A protein surface rich in charged and polar side chains poses a difficult chemical problem. Water already solvates those groups well, so a binder must replace the hydrogen bonds it displaces while also finding nonpolar surface to cover. The target here, a propionyl-CoA carboxylase regulator from Mycobacteriaceae, presented such a site across its short helices and connecting loops, and the binder was an 89-residue miniprotein. All structures and effects on binding came from computational prediction, and none was measured.

Target sequence: MRNTRREWDRTVTIDENAIQMRLGANIKACREKLGLAQTTLGERSGIHRTYINQLENGHKNLTVVVLSRLADALGTTPSALTKGILNEEPQDSDTDATG

Starting binder sequence: SQYPGMYYPYDPEEELNELLEEVKNGNVNKDTIANLAETMKKLAEKGKAREGMKKLKKYVSKKDIMKVFKKMDKKTRKKYKKLYKELSQ

Modelled complex:
């Protein structure tokens, strides 16, 4: 009965704004944990500081290349930075609608 | 600004000018302060501390300049506090 979330359920609307906000928040958190200013991340990654500020605030849809440069500059991986960005509501698994 | 995405190489003088545009627009938050502090450090490393301090003093309030100094390492802060005092007389 719980099979609908993996195989069939692509009815969940991809919320581009939420994904961009979550990815930006992940990047910001990683940078702050290292004690780095945005300008330092920009220097290391080759990405303009203004662009980094905008992406951290959820205003940019990053390319894989930009994401990879940021991950490298932060000493981490694209996989780590993208953790949880889909955050699909577990309405099938959270609410057992067998009722 | 004038950079259409990815930009290289890094130029701390250009970075300072862009940060100061953000200040003029009223956008002074903790990241602005941290970015100013790091940019000023890079300017000092390139022998441009005095020029950087002049611009900072011209466009940033004394209150926010003190916040920028607090974000600097001890060596850089000491240098810039001295320059600030000299430029204030």
């Amino acid at each position: 009965m719980r099979n609908t979330r993996r195989e069939w359920d692509r009815t969940v609307t991809i919320d581009e704004n939420a994904i961009q906000m979550r990815l930006g928040a992940n990047i910001k958190a990683c940078r702050e944990k290292l004690g780095l200013a945005q300008t330092t991340l920009g220097e290391r990654s080759g990405i303009h500081r203004t662009y980094i500020n905008q992406l951290e605030n959820g205003h940019k849809n990053l390319t894989v290349v930009v994401l990879s440069r940021l991950a490298d500059a932060l000493g981490t991986t694209p996989s780590a930075l993208t953790k949880g960005i889909l955050n699909e509501e577990p309405q099938d698994s959270d609410t057992d609608a067998t009722g | 600004s004038q950079y259409p995405g990815m930009y290289y190489p890094y130029d701390p003088e250009e970075e300072l000018n862009e940060l100061l545009e953000e200040v003029k627009n009223g956008n002074v938050n903790k990241d602005t302060i941290a970015n100013l502090a790091e940019t000023m450090k890079k300017l000092a490393e390139k022998g441009k501390a005095r020029e950087g301090m002049k611009k900072l003093k011209k466009y940033v309030s004394k209150k926010d300049i003190m916040k920028v100094f607090k974000k600097m390492d001890k060596k850089t802060r000491k240098k810039y506090k001295k320059l600030y005092k000299e430029l204030s007389q």

In the starting model, the binder's N-terminal loop lay along target Gly46, Ile47 and His48. Its first helix faced target Thr39 and Arg49, and its second ran past target Lys28, Arg31, Gln38 and Glu43. Each design was made from the running best and compared with it.

The first design, Leu19Trp + Lys30Asp + Asn35Thr, was predicted to bind much worse. Binder Leu19 had rested against target Arg49, Lys30 had formed a salt bridge with target Glu32, and Asn35 had hydrogen-bonded to target Gln38 and the backbone of Thr39. The variant could not be placed reliably, so its contacts were unknown. Aspartate may have repelled Glu32, threonine may have been too short to replace the amide, or tryptophan may have crowded the arginine. The starting design remained the running best.

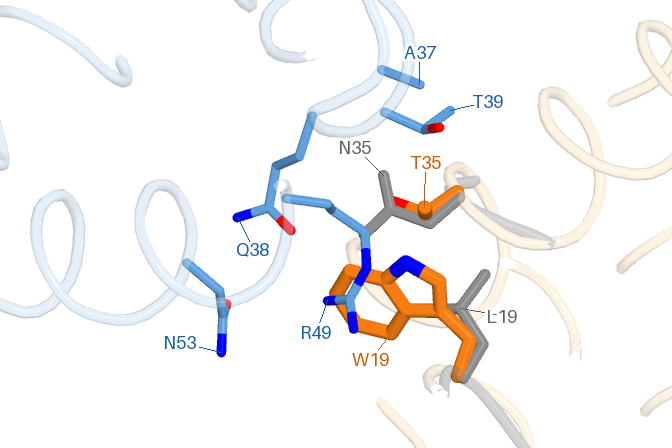
Asn35Thr and Leu19Trp laid onto the earlier pose near target Gln38, Thr39 and Arg49, with old side chains in gray, new ones in orange and target residues in blue. Each close-up shows one of several predicted models, with close polar atoms joined by dashes; the text follows the consensus of the predictions, so the two can differ.

With Glu15Ser + Asp31His, computed binding went down sharply, and the pair was discarded. Binder Glu15, in the first helix, had hydrogen-bonded to target Thr39 and paired with Arg49. Asp31, in the second, had bridged target Lys28 and Arg31. No dependable complex emerged, plausibly because both carboxylates had been removed from beside positive charges.

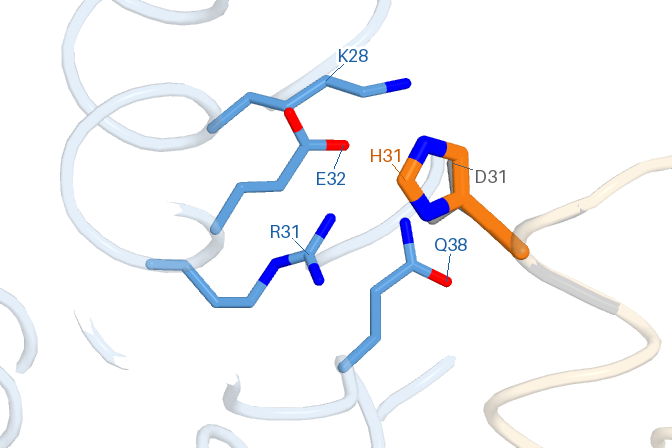
Asp31His laid onto the earlier pose beside target Lys28, Arg31, Glu32 and Gln38.

Gly5Glu + Asn29Asp + Ala34Pro was predicted to bind much better. In the loop before the binder's second helix, Asn29 had lacked a steady partner, whereas Asp29 hydrogen-bonded to target Asn53. Binder position 5 exchanged a glancing contact with target His48 for one with Tyr51, and Pro34 only brushed target Ala37, as the alanine had. The new hydrogen bond was the clearest gain, although replacing glycine and introducing proline could also have restricted the backbone usefully. All three mutations entered the running best.

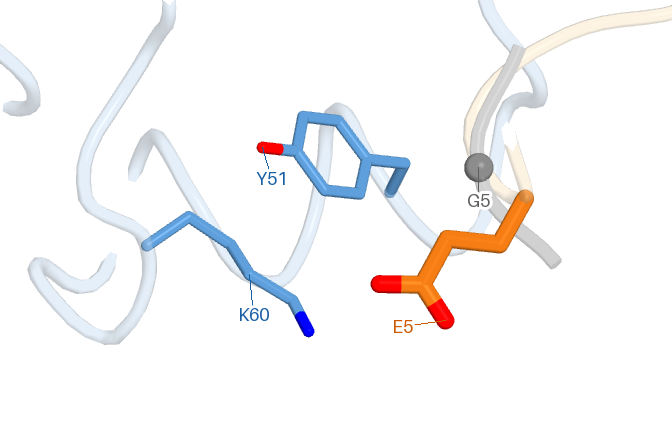
Gly5Glu with target Tyr51 and Lys60.

Glu18Tyr + Glu38Trp + Thr39His lowered computed binding greatly and was set aside. Binder Glu18 had hydrogen-bonded to target His48, binder Glu38 had lain against target Ala37 and Thr39, and the binder's own Thr39 had grazed the target's Thr39. The variant's position was uncertain. Three aromatic rings may have been too bulky for this closely fitted polar surface.

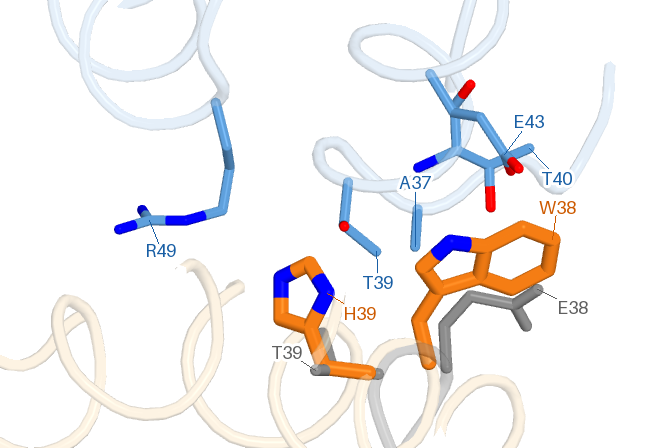
Glu38Trp and Thr39His laid onto the earlier pose near target Ala37, Thr39, Thr40 and Glu43.

The design carrying Tyr7Val + Lys42Leu was predicted to bind worse. Binder Tyr7 had covered target Gly46 and Ile47, while the smaller valine scarcely reached Gly46. Leu42 still touched target Glu43 but could not reproduce the lysine's salt bridge. Elsewhere, binder Tyr10 gained packing on target Gly42, and a hydrogen bond to target Thr39 was lost from Glu15 as one appeared from Asn35. These adjustments apparently did not repay the lost ring and charge, and neither mutation was kept.

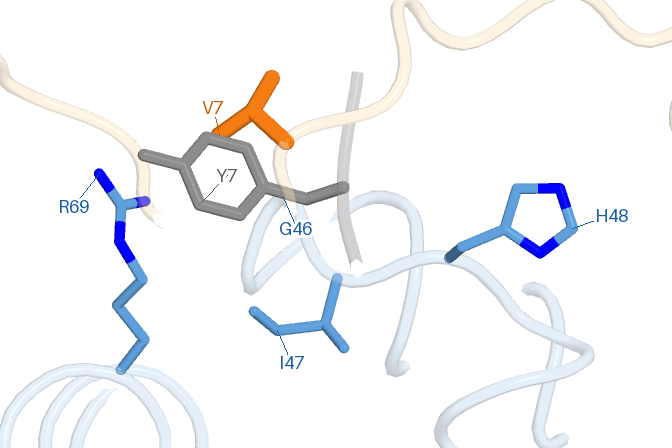
Tyr7Val beside target Gly46, Ile47, His48 and Arg69.

Computed binding fell steeply with Asp31Pro + Lys42Arg, which was also dropped. Binder Asp31 had been hydrogen-bonding to target Gln38 as well as pairing with Lys28 and Arg31, and proline could do neither. Arginine preserved the positive charge that had faced target Glu43. The loss of aspartate was therefore the likelier cause, though no trustworthy arrangement of the chains was available to confirm it.

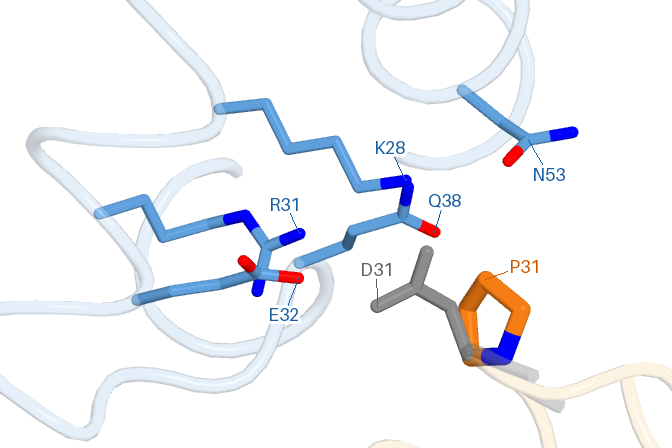
Asp31Pro near target Lys28, Arg31, Gln38 and Asn53.

For Pro9Glu + Val68Ile + Tyr84Phe, computed binding went up. None of these positions, in the binder's N-terminal loop and fourth and fifth helices, touched the target consistently before or after. Nearby, however, binder Tyr7 gained packing against target Arg69 and Tyr8 against Gly42 and Gly46, while Asn35 lost its packing on target Gln38. Removing the proline may have let the loop settle differently, but the effect was indirect and could not be assigned to one mutation. This design became the running best.

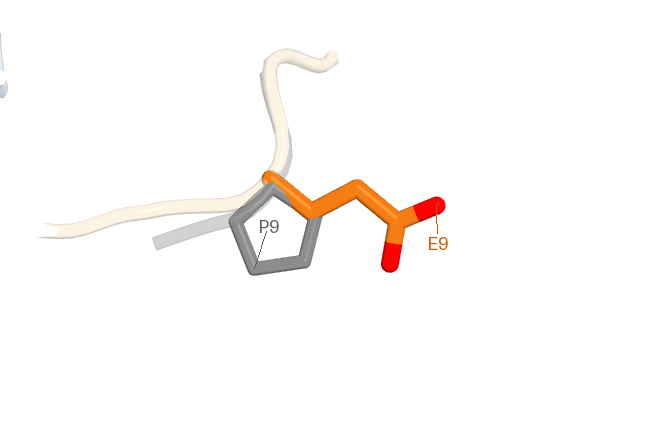
Pro9Glu, with no target residue close enough to be drawn.

Gln2Asn + Tyr7Val + Glu38Leu was predicted to bind far worse, leaving the running best unchanged. Binder Gln2 had made no lasting contact, but Tyr7 had lain against target Ile47 and Arg69, and Glu38 against target Ala37 and Thr39. No convincing complex was found. Valine at position 7 had now appeared in two designs with poorer predictions, suggesting that the loop benefited from a broad ring there.

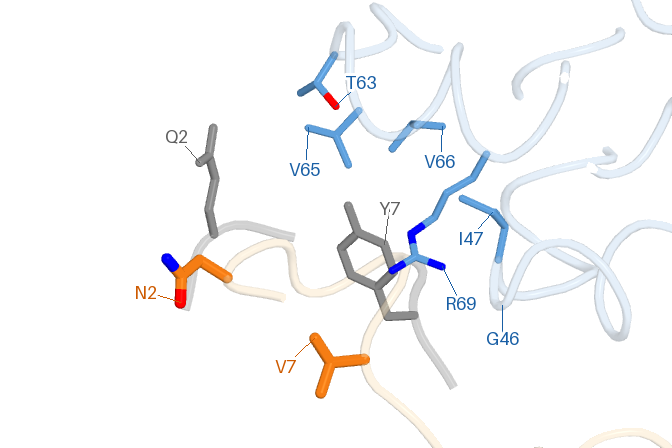
Tyr7Val and Gln2Asn with target Gly46, Ile47, Val66 and Arg69.

Tyr8Met + Lys30Ser + Asp31Leu brought a large drop in computed binding and was not retained. Binder Tyr8 had spread over target Gly42, Gly46, Ile47 and His48, with a main-chain hydrogen bond to Gly46. Lys30 and Asp31 had supplied complementary charges to target Glu32, Lys28 and Arg31. The variant had no reliable placement. Leucine resembles aspartate in shape, but it would have offered this charged patch no electrostatic partner.

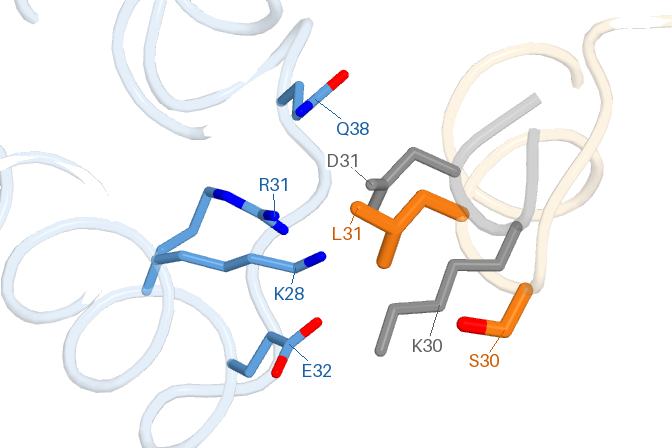
Asp31Leu and Lys30Ser beside target Lys28, Arg31, Glu32 and Gln38.

The combination Glu5Gly + Lys24Gln + Lys42Glu was predicted to bind much worse and was rejected. Binder Glu5 had only skimmed target His48, and Lys24 had no regular partner. Lys42 had paired with target Glu43, so its reversal would have brought two carboxylates together. That repulsion, perhaps with added loop flexibility from glycine, could explain why the model found no clear binding mode.

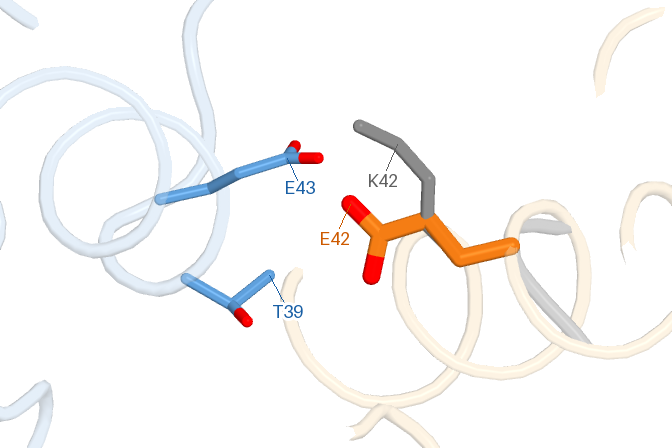
Lys42Glu laid onto the earlier pose near target Thr39 and Glu43.

Computed binding went far down with Tyr10His + Glu15Lys + Leu19Ile, and the running best stood. Binder Tyr10 had leaned on target Glu43, while Glu15 and Leu19 had both engaged target Arg49. The new contacts could not be determined. Lysine facing arginine was the most obvious chemical mismatch, although the smaller ring and the differently branched isoleucine may have contributed.

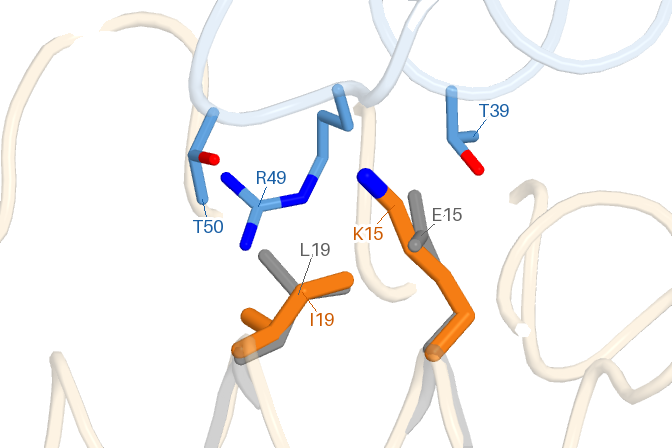
Glu15Lys and Leu19Ile laid onto the earlier pose beside target Thr39, Arg49 and Thr50.

Glu15Leu + Glu18Ser + Leu19Phe was likewise predicted to bind far worse and was abandoned. These mutations altered the face of the binder's first helix that had met target Thr39, His48 and Arg49, and the complex was no longer well defined. Leucine might have packed along the arginine's carbon chain, but it could not have replaced the salt bridge or hydrogen bond of Glu15. The shares due to serine and phenylalanine were unknown.

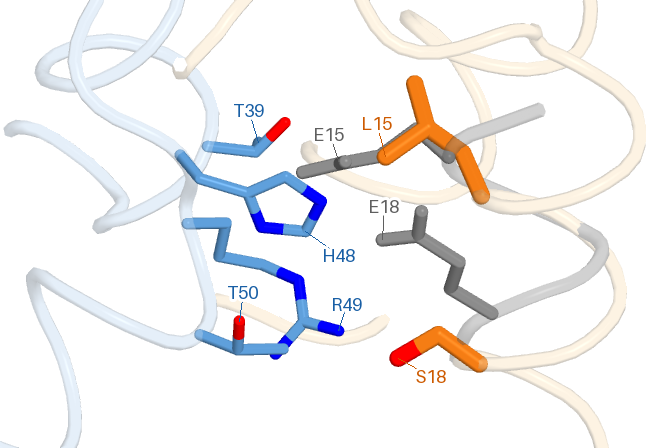
Glu18Ser and Glu15Leu laid onto the earlier pose near target Thr39, His48, Arg49 and Thr50.

Glu15Lys + Asn35Lys reduced computed binding greatly and went no further. Both original binder residues had touched target Arg49, and Asn35 had also hydrogen-bonded to the backbone of target Gln38 and Thr39. The model could not settle on a placement. Two lysines would probably have repelled the arginine, and neither could both donate and accept hydrogen bonds through its side chain as asparagine does.

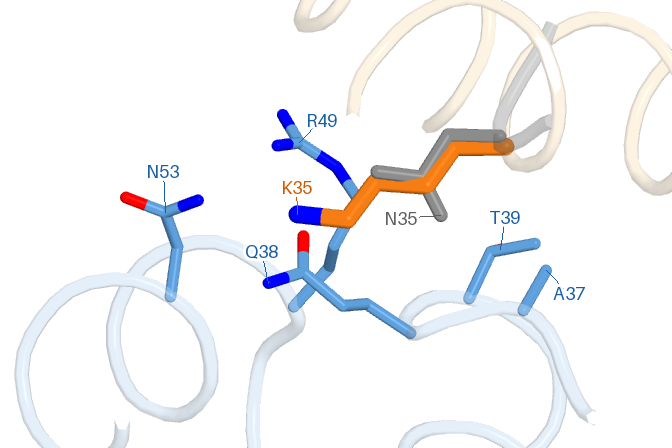
Asn35Lys laid onto the earlier pose among target Ala37, Gln38, Thr39 and Arg49.

With Tyr3His + Glu22Ser + Thr39Met, the binder was predicted to bind much worse. Its position 3 stayed free of steady contacts, and Met39 packed more fully on target Thr39, but Ser22 lost the salt bridge that Glu22 had made with target Arg49. Binder Met6 also lost its contacts with target His48 and Tyr51, and Tyr7 left target Arg69. New hydrogen bonds from binder Tyr7, Tyr10 and Glu18 seemingly failed to compensate, and the design was dropped.

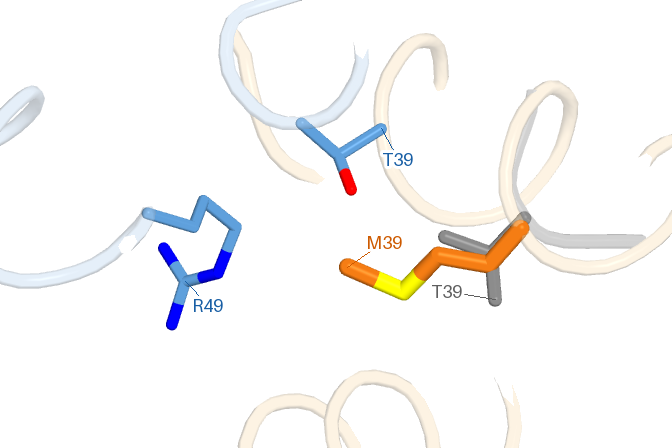
Thr39Met with target Thr39 and Arg49.

A large decline in computed binding followed Pro34Ala + Arg50Ile + Ser88Asn, so none was adopted. Binder position 34 grazed target Ala37 either way, and positions 50 and 88 had no persistent target contacts. Yet the hydrogen bonds from binder Asp29 to target Asn53 and from Asp31 to target Gln38 disappeared, although Asn35 regained packing on Gln38. Proline may have helped position the neighboring aspartates, but effects of the other mutations on the fold could not be excluded.

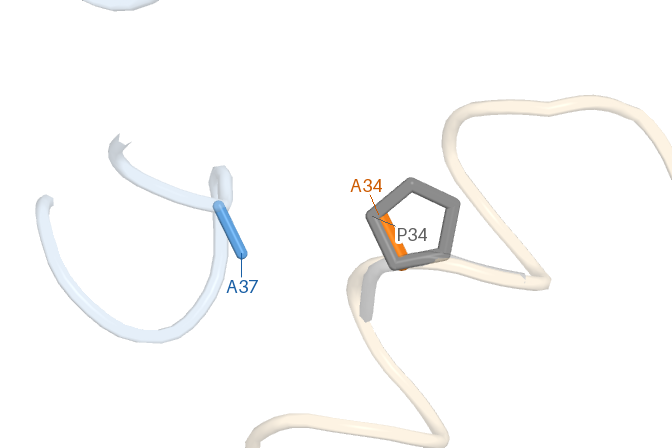
Pro34Ala beside target Ala37.

Tyr8Gln + Glu18Ser was predicted to bind better and became the running best. Binder Ser18 hydrogen-bonded to target Arg49, where the glutamate had bonded to His48. Gln8 kept none of the tyrosine's steady contacts, but the loop shifted by about one residue. Binder Tyr7 now covered the surface that Tyr8 had occupied, and Glu5 took over from Met6 the main-chain hydrogen bond to target His48 and the packing on Tyr51 and Val66. The gain may have come from this new register, the serine or both. Serine's presence in an earlier, poorly predicted design showed how easily companion mutations can obscure a residue's effect.

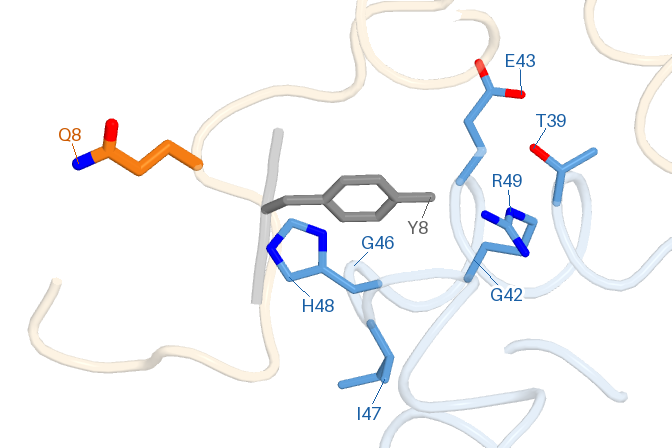
Tyr8Gln with target Gly42, Gly46, Ile47, His48 and Arg49.

This design was the best overall. It carried Gly5Glu + Tyr8Gln + Pro9Glu + Glu18Ser + Asn29Asp + Ala34Pro + Val68Ile + Tyr84Phe, had a confidently modelled interface, and was predicted to bind much better than the starting design.

Final binder sequence: SQYPEMYQEYDPEEELNSLLEEVKNGNVDKDTIPNLAETMKKLAEKGKAREGMKKLKKYVSKKDIMKIFKKMDKKTRKKYKKLFKELSQ

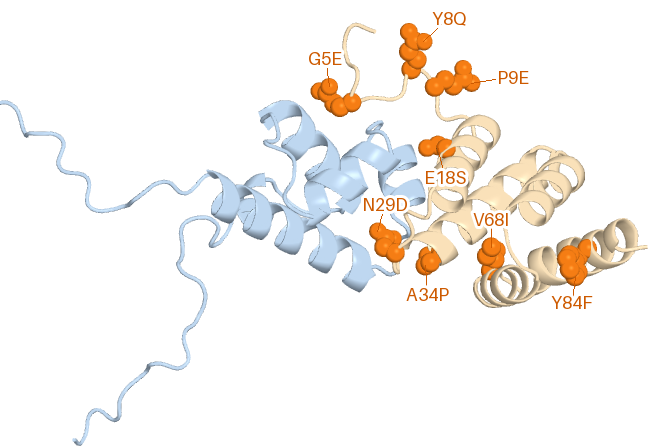
The whole final complex, with the target in pale blue, the binder in pale orange and side chains that differ from the start as orange spheres.

Because every design combined mutations, the preferences at single positions remained inferences. The predictions favored surrounding target Arg49 with carboxylates at binder positions 15 and 22, a leucine at 19 and, in the best design, a small hydroxyl side chain at 18. They favored binder Asp31 facing target Lys28 and Arg31, Asp29 reaching target Asn53 with Pro34 nearby, and the amide of Asn35 meeting target Gln38 and Thr39. Lysines at binder positions 30 and 42 complemented target Glu32 and Glu43. In the N-terminal loop, the favored arrangement laid a tyrosine, finally Tyr7, over target Gly42, Gly46, Ile47 and His48, supported by main-chain hydrogen bonds. The predictions argued against neutralizing or reversing the paired charges, shrinking Tyr7 to valine, and putting bulkier or nonpolar side chains in place of binder Glu38 beside target Ala37 and Thr39.